# Antibody Fv variants against a cupin domain-containing protein

Target, a cupin domain-containing protein: MPEITAIDDLTETPHAEVFTQREPRAVRLELDAGDEVPPHTHPGANVVLHLLDGRLDLSLDGETYELAPGDVARFSGEREISPQAVEASTALVVFAPAE

Starting Fv, numbered sequentially within VH and VL: VH: QVQLQESGPGLVKPSETLSLTCTVSGGSISSGSGVWGWIRQPPGKGLEWIGSILSDGTTYYNPSLKSRVTISVDTSKNQFSLKMNSMTAADTAVYYCARGQKERYGRFGRTTFVLGYYWGQGTLVTVSS VL: QSALTQPPSVSGAPGQRVAISCTGSSANLGAGLEVHWYQQLPRTAPKLLIYGDFYHMSGVPDRFSGSQSGTSASLVITGLQPEDEADYFCQSFDVSLNAVVFGTGTKVTVL

All structures and binding effects described here were predicted by computation, and none was measured in a laboratory.

## 1. VH 33 and VL 55

Changing S to K at VH position 33 and Y to T at VL position 55 made the Fv far less likely to bind, by the model. In CDR-H1, K33 kept its backbone hydrogen bond to target D35 and added a salt bridge to target D32. In CDR-L2, T55 still touched target H40 and H42 but no longer packed against H15, and VL F54 lost its backbone hydrogen bond to H42. These losses may have outweighed the salt bridge, though the mutations were not separated.

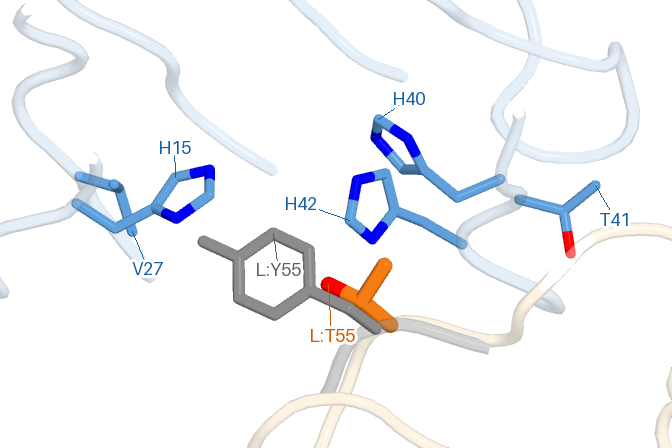
VL Y to T at position 55, with the old side chain gray, the new one orange, and target H15, H40 and H42 blue. Here and below, any dashes link polar atoms that lie close in one sampled model; the text follows the consensus of the predictions, so the two can differ.

## 2. VL 55

With Y to E at VL position 55 alone, predicted binding became far less likely. Y55 had rested against target H15, H40 and H42, whereas the variant could not be placed reliably. An acid was probably a poor substitute for an aromatic ring among these histidines.

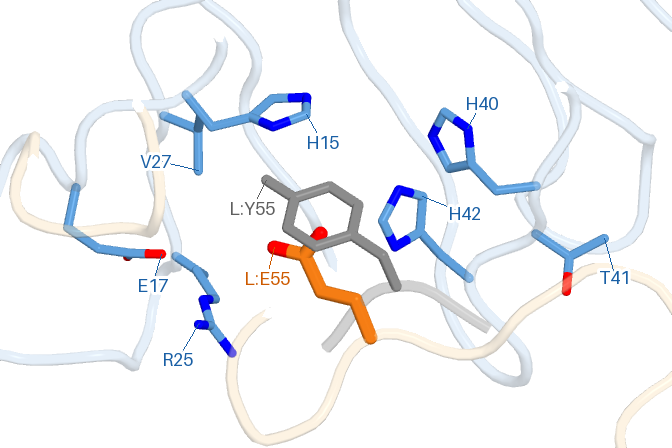
VL Y to E at position 55, laid onto the earlier design's pose, with target H15, H40 and H42.

## 3. VH 32

The mutation G to R at VH position 32 left the modelled likelihood of binding about the same. A backbone hydrogen bond with target G34 gave way to a bond from R32 to the backbone of target A33, apparently an even trade. The starting Fv remained the running best.

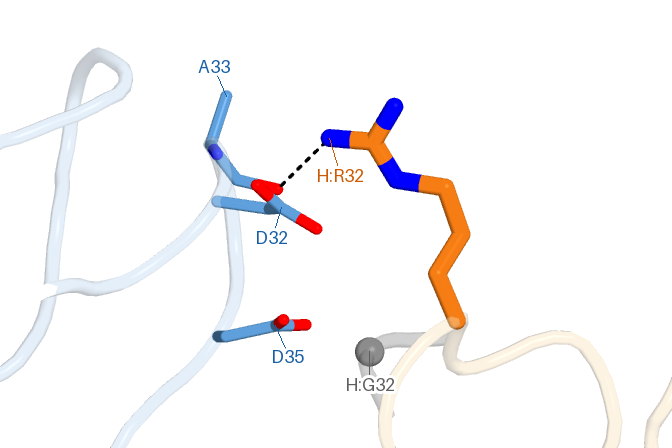
VH G to R at position 32 near target D32, A33 and D35, with the old binder laid onto the new pose.

## 4. VH 106

The model judged G to A at VH position 106 less likely to bind. The backbone of this CDR-H3 glycine had hydrogen-bonded to target T11 and E12, but A106 only grazed T11. Glycine allows backbone shapes and close approaches that even a methyl group can hinder, which may explain the loss.

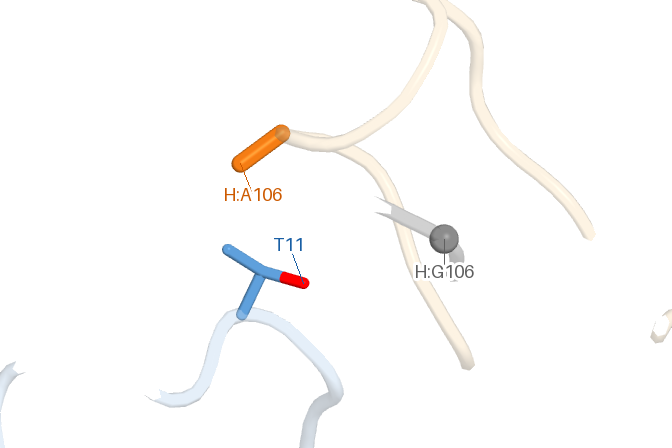
VH G to A at position 106 beside target T11, with the old binder laid onto the new pose.

## 5. VH 118 and VL 54

Y to M at VH position 118, paired with F to E at VL position 54, was far less likely to bind in the model. Y118 had only brushed target P38 and P39, and M118 made no lasting contact. F54 had packed against target R25, H42 and F95, with a backbone hydrogen bond to H42. E54 replaced these with salt bridges to R22 and R25, while VL D53 lost its bridge to R25 and VH Q101 left target P14. Charge pairing seemed a poor replacement for nonpolar packing.

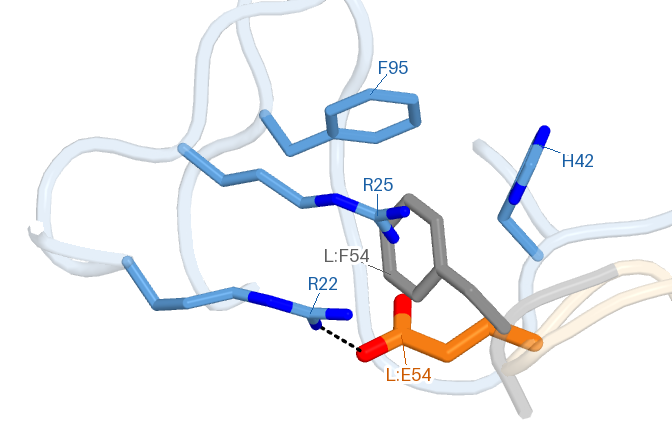
VL F to E at position 54, with target R22, R25, H42 and F95.

## 6. VH 118

Y to K at VH position 118 made no appreciable difference to predicted binding and was not kept. K118 had no stable contact with the target, and VH Q101 exchanged packing on target P14 for a hydrogen bond to the E36 backbone. The tyrosine appeared dispensable, pointing to VL 54 as the likelier cause of the decline in variant 5.

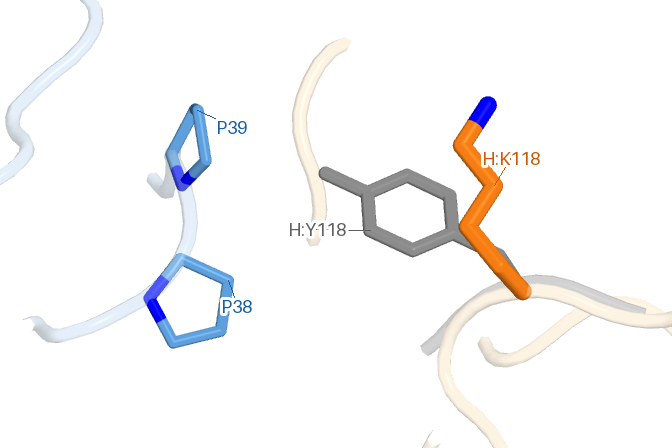
VH Y to K at position 118, with target P38 and P39.

## 7. VH 117

After Y to D at VH position 117, the Fv was predicted to be less likely to bind. Y117 had packed against target P38, a nonpolar ring that the short, charged D117 did not engage. VH Q101 shifted from target P14 to P38, and VH S33 lost its backbone hydrogen bond to target D35.

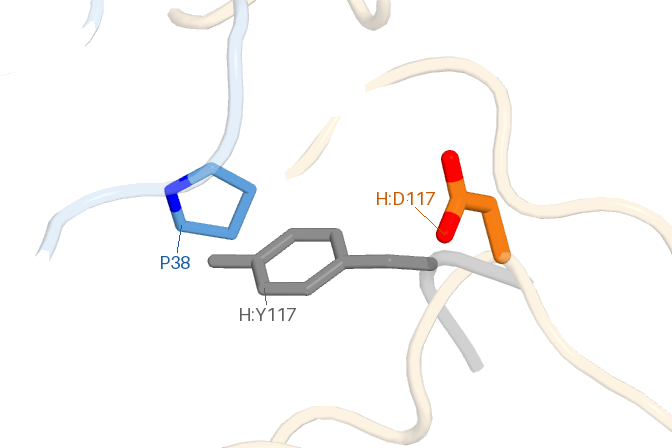
VH Y to D at position 117, with target P38.

## 8. VH 101 and VH 106

Combining Q to R at VH position 101 with G to S at VH position 106 made binding far less likely, by the model. R101 stayed on target P14 and added a salt bridge to D35 and a hydrogen bond to the E36 backbone. S106 packed against and hydrogen-bonded to target T11, but the glycine's backbone bonds to T11 and E12 were gone. This echoed variant 4, although R101 could also have contributed.

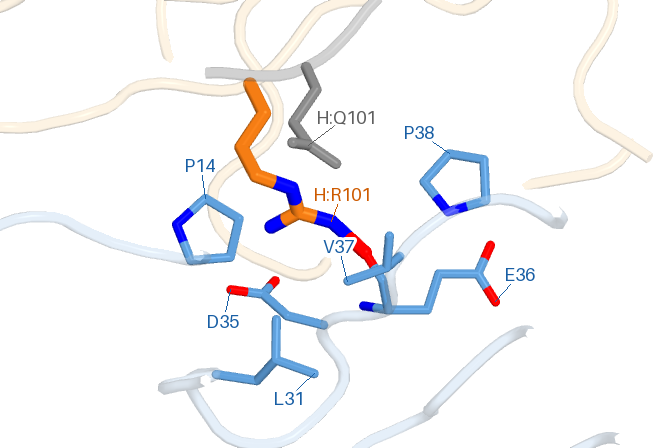
VH Q to R at position 101, with target P14, D35 and E36.

## 9. VH 101

Q to M at VH position 101 gave a variant that the model found more likely to bind, and it became the running best. Like the glutamine, M101 packed against target P14, but its nonpolar side chain plausibly suited the proline better. VL Y51, in the framework, and VL Y55 also gained hydrogen bonds to target H15.

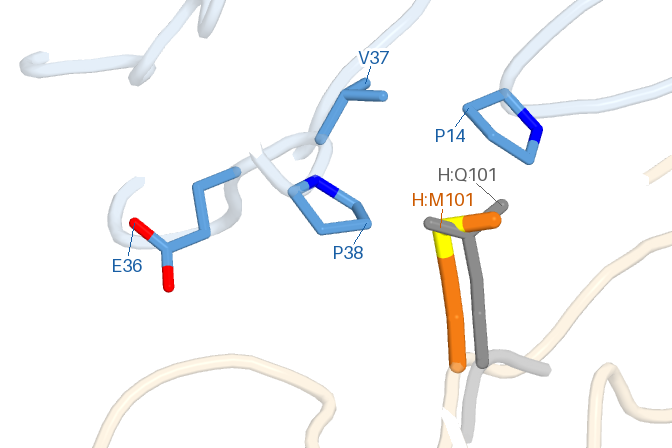
VH Q to M at position 101, with target P14, E36, V37 and P38.

## 10. VH 117 and VL 54

The predicted chance of binding was essentially unchanged by Y to M at VH position 117 together with F to M at VL position 54. M117 still packed against target P38, now joined by VH Y118. M54 preserved the packing on target R25, H42 and F95 and the backbone bond to H42, although VL Y51 and Y55 lost their hydrogen bonds to H15. Both sites seemed to accept nonpolar bulk without a ring, but the pair was not kept.

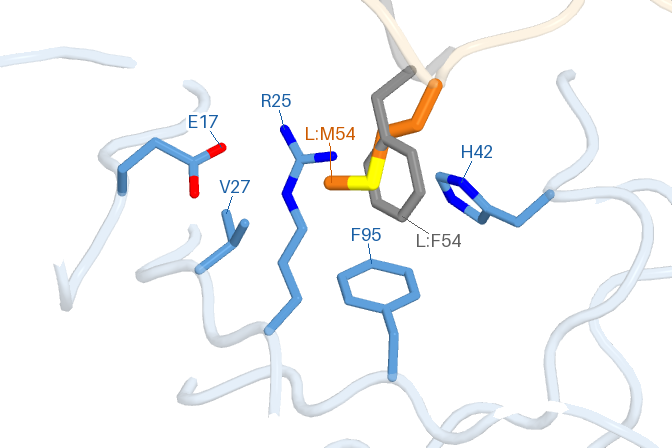
VL F to M at position 54, with target R25, H42 and F95.

## 11. VL 52 and VL 54

A variant with G to N at VL position 52 and F to T at VL position 54 was far less likely to bind, according to the model. G52 had made no consistent target contact, and the new complex was too uncertain to interpret. Threonine may have been too small to cover target R25, H42 and F95, or asparagine may have distorted CDR-L2.

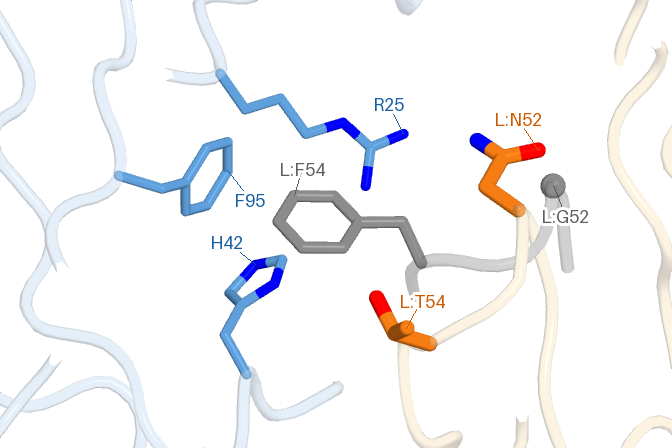
VL F to T at position 54 and G to N at position 52, with target R25, H42 and F95.

## 12. VL 53 and VL 58

Binding was modelled as far less likely with D to W at VL position 53 and S to N at VL position 58. W53 lay against target R22 and R25 but could not form the aspartate's salt bridges to them. N58 kept its hydrogen bond and packing with target E80, yet lost the packing and backbone bond that S58 had with P39. VL F54 also lost its backbone bond to target H42. Either mutation could have been responsible.

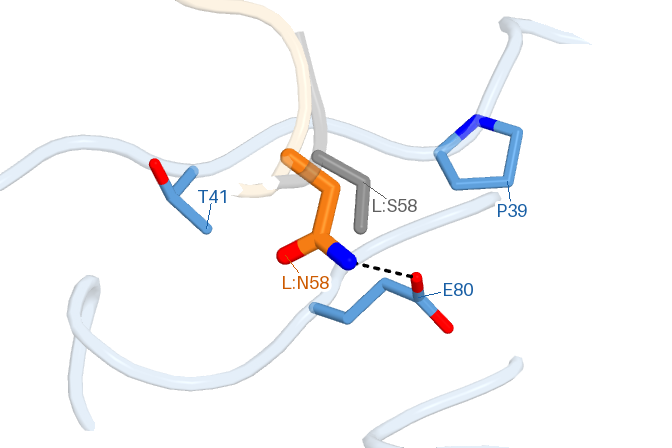
VL S to N at position 58, with target P39, T41 and E80.

## 13. VH 33 and VL 56

S to K at VH position 33 with H to Y at VL position 56 was about as likely to bind as the running best, by the model, and was set aside. K33 packed against target D35 without the serine's backbone bond. Y56 retained the backbone bond with target T41 and the packing on P43, while VL D62 lost contact with P43. The tolerance of K33 here suggested that T55 had been the costlier mutation in variant 1.

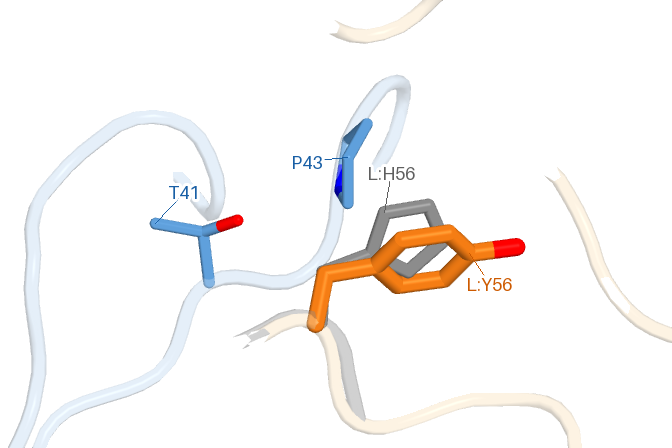
VL H to Y at position 56, with target T41 and P43.

## 14. VL 53 and VL 54

D to G at VL position 53 plus F to E at VL position 54 left the Fv far less likely to bind in the prediction. G53 made no stable contact, and E54 took over the salt bridges to target R22 and R25 at the expense of the phenylalanine's packing. E54 also sat near target E17, and VL E34 near target E12, both potentially repulsive. VL Y55 gained a hydrogen bond to R25 but lost its bond to H15 and its packing on H40. Moving the acid along the loop apparently could not replace the original arrangement.

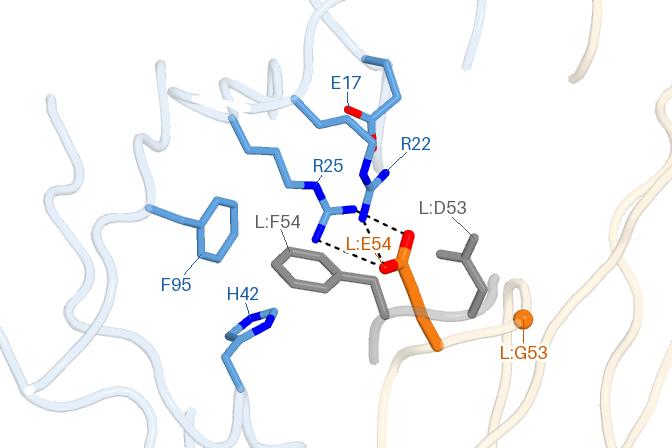
VL F to E at position 54 and D to G at position 53, with target E17, R22, R25, H42 and F95.

## 15. VH 33 and VH 117

The model rated S to R at VH position 33 with Y to D at VH position 117 as less likely to bind. R33 left target D35, instead forming a salt bridge with E36 and contacting G34 through packing and a hydrogen bond. D117 scarcely reached target P38, and the hydrogen bonds from VL Y51 and Y55 to target H15 disappeared. As in variant 7, losing the packing on P38 was a plausible cause.

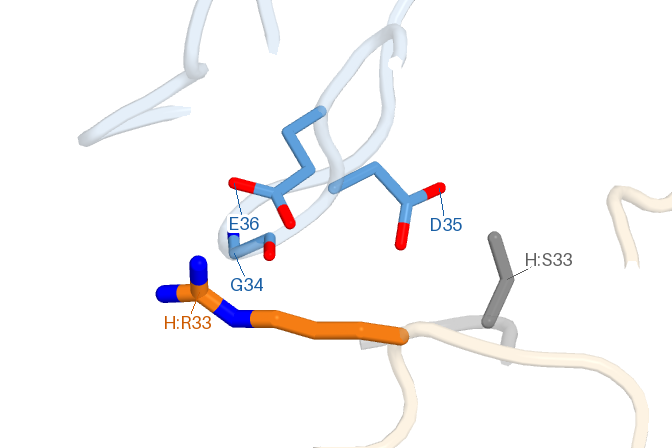
VH S to R at position 33, with target G34, D35 and E36.

## 16. VL 55

Y to Q at VL position 55 lowered the computed likelihood of binding. Q55 still hydrogen-bonded to target H15 and packed against H40 and H42, but no longer packed against H15. Elsewhere, VH R104 gained packing on target T13, while VH Y105 and VL S58 lost theirs on E12 and E80, respectively. Together with the T and E variants, this suggested that the tyrosine's ring mattered beyond its hydrogen bond.

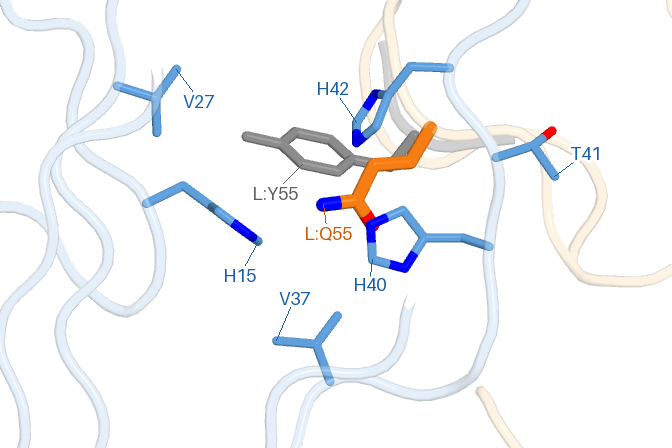
VL Y to Q at position 55, with target H15, H40 and H42.

## 17. VH 103 and VL 54

With E to I at VH position 103 and F to M at VL position 54, the Fv was more likely to bind, by the model, and became the running best. I103, like E103, only skimmed target T13 and P14, and M54 reproduced the phenylalanine's contacts. VH R104 gained packing on T13 as VH Y105 lost it on E12. These contacts did not clearly explain the gain. Removing a negative charge near an acidic target loop may have helped, but neither mutation was tested alone.

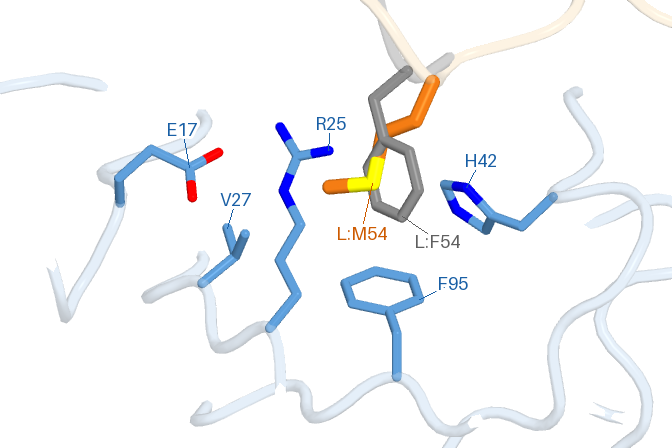
VL F to M at position 54, with target R25, H42 and F95.

## The final design and the target's preferences

Variant 17 was the best overall, carrying Q to M at VH position 101, E to I at VH position 103 and F to M at VL position 54. It was predicted to be far more likely to bind than the starting Fv, with a confidently modelled interface.

Final Fv: VH: QVQLQESGPGLVKPSETLSLTCTVSGGSISSGSGVWGWIRQPPGKGLEWIGSILSDGTTYYNPSLKSRVTISVDTSKNQFSLKMNSMTAADTAVYYCARGMKIRYGRFGRTTFVLGYYWGQGTLVTVSS VL: QSALTQPPSVSGAPGQRVAISCTGSSANLGAGLEVHWYQQLPRTAPKLLIYGDMYHMSGVPDRFSGSQSGTSASLVITGLQPEDEADYFCQSFDVSLNAVVFGTGTKVTVL

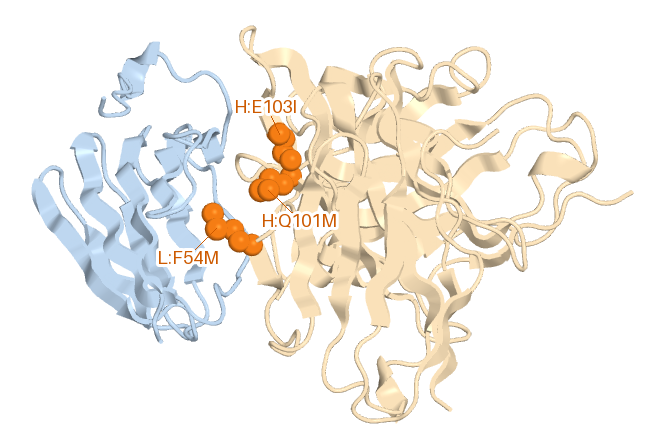
The final complex, with the target pale blue, the binder pale orange and the side chains that differ from the start as orange spheres.

CDR-L2 and CDR-H3 carried most of the interface. In VL, the predictions favored an acid at 53 facing target R22 and R25, nonpolar F or M at 54 against R25, H42 and F95, and tyrosine at 55 among H15, H40 and H42. The small S58 was retained beside target P39 and E80, although the evidence for 53 and 58 came only from paired mutations.

In VH, they favored methionine at 101 on target P14, glycine at 106 beside T11 and E12, and a bulky Y or M at 117 on P38, with isoleucine at 103 a possible benefit. VH 32, 33 and 118 and VL 56 appeared more tolerant. The predictions argued against adding a side chain at VH 106, placing acids at VL 54, VL 55 or VH 117, and giving up nonpolar packing or backbone hydrogen bonds in exchange for new salt bridges.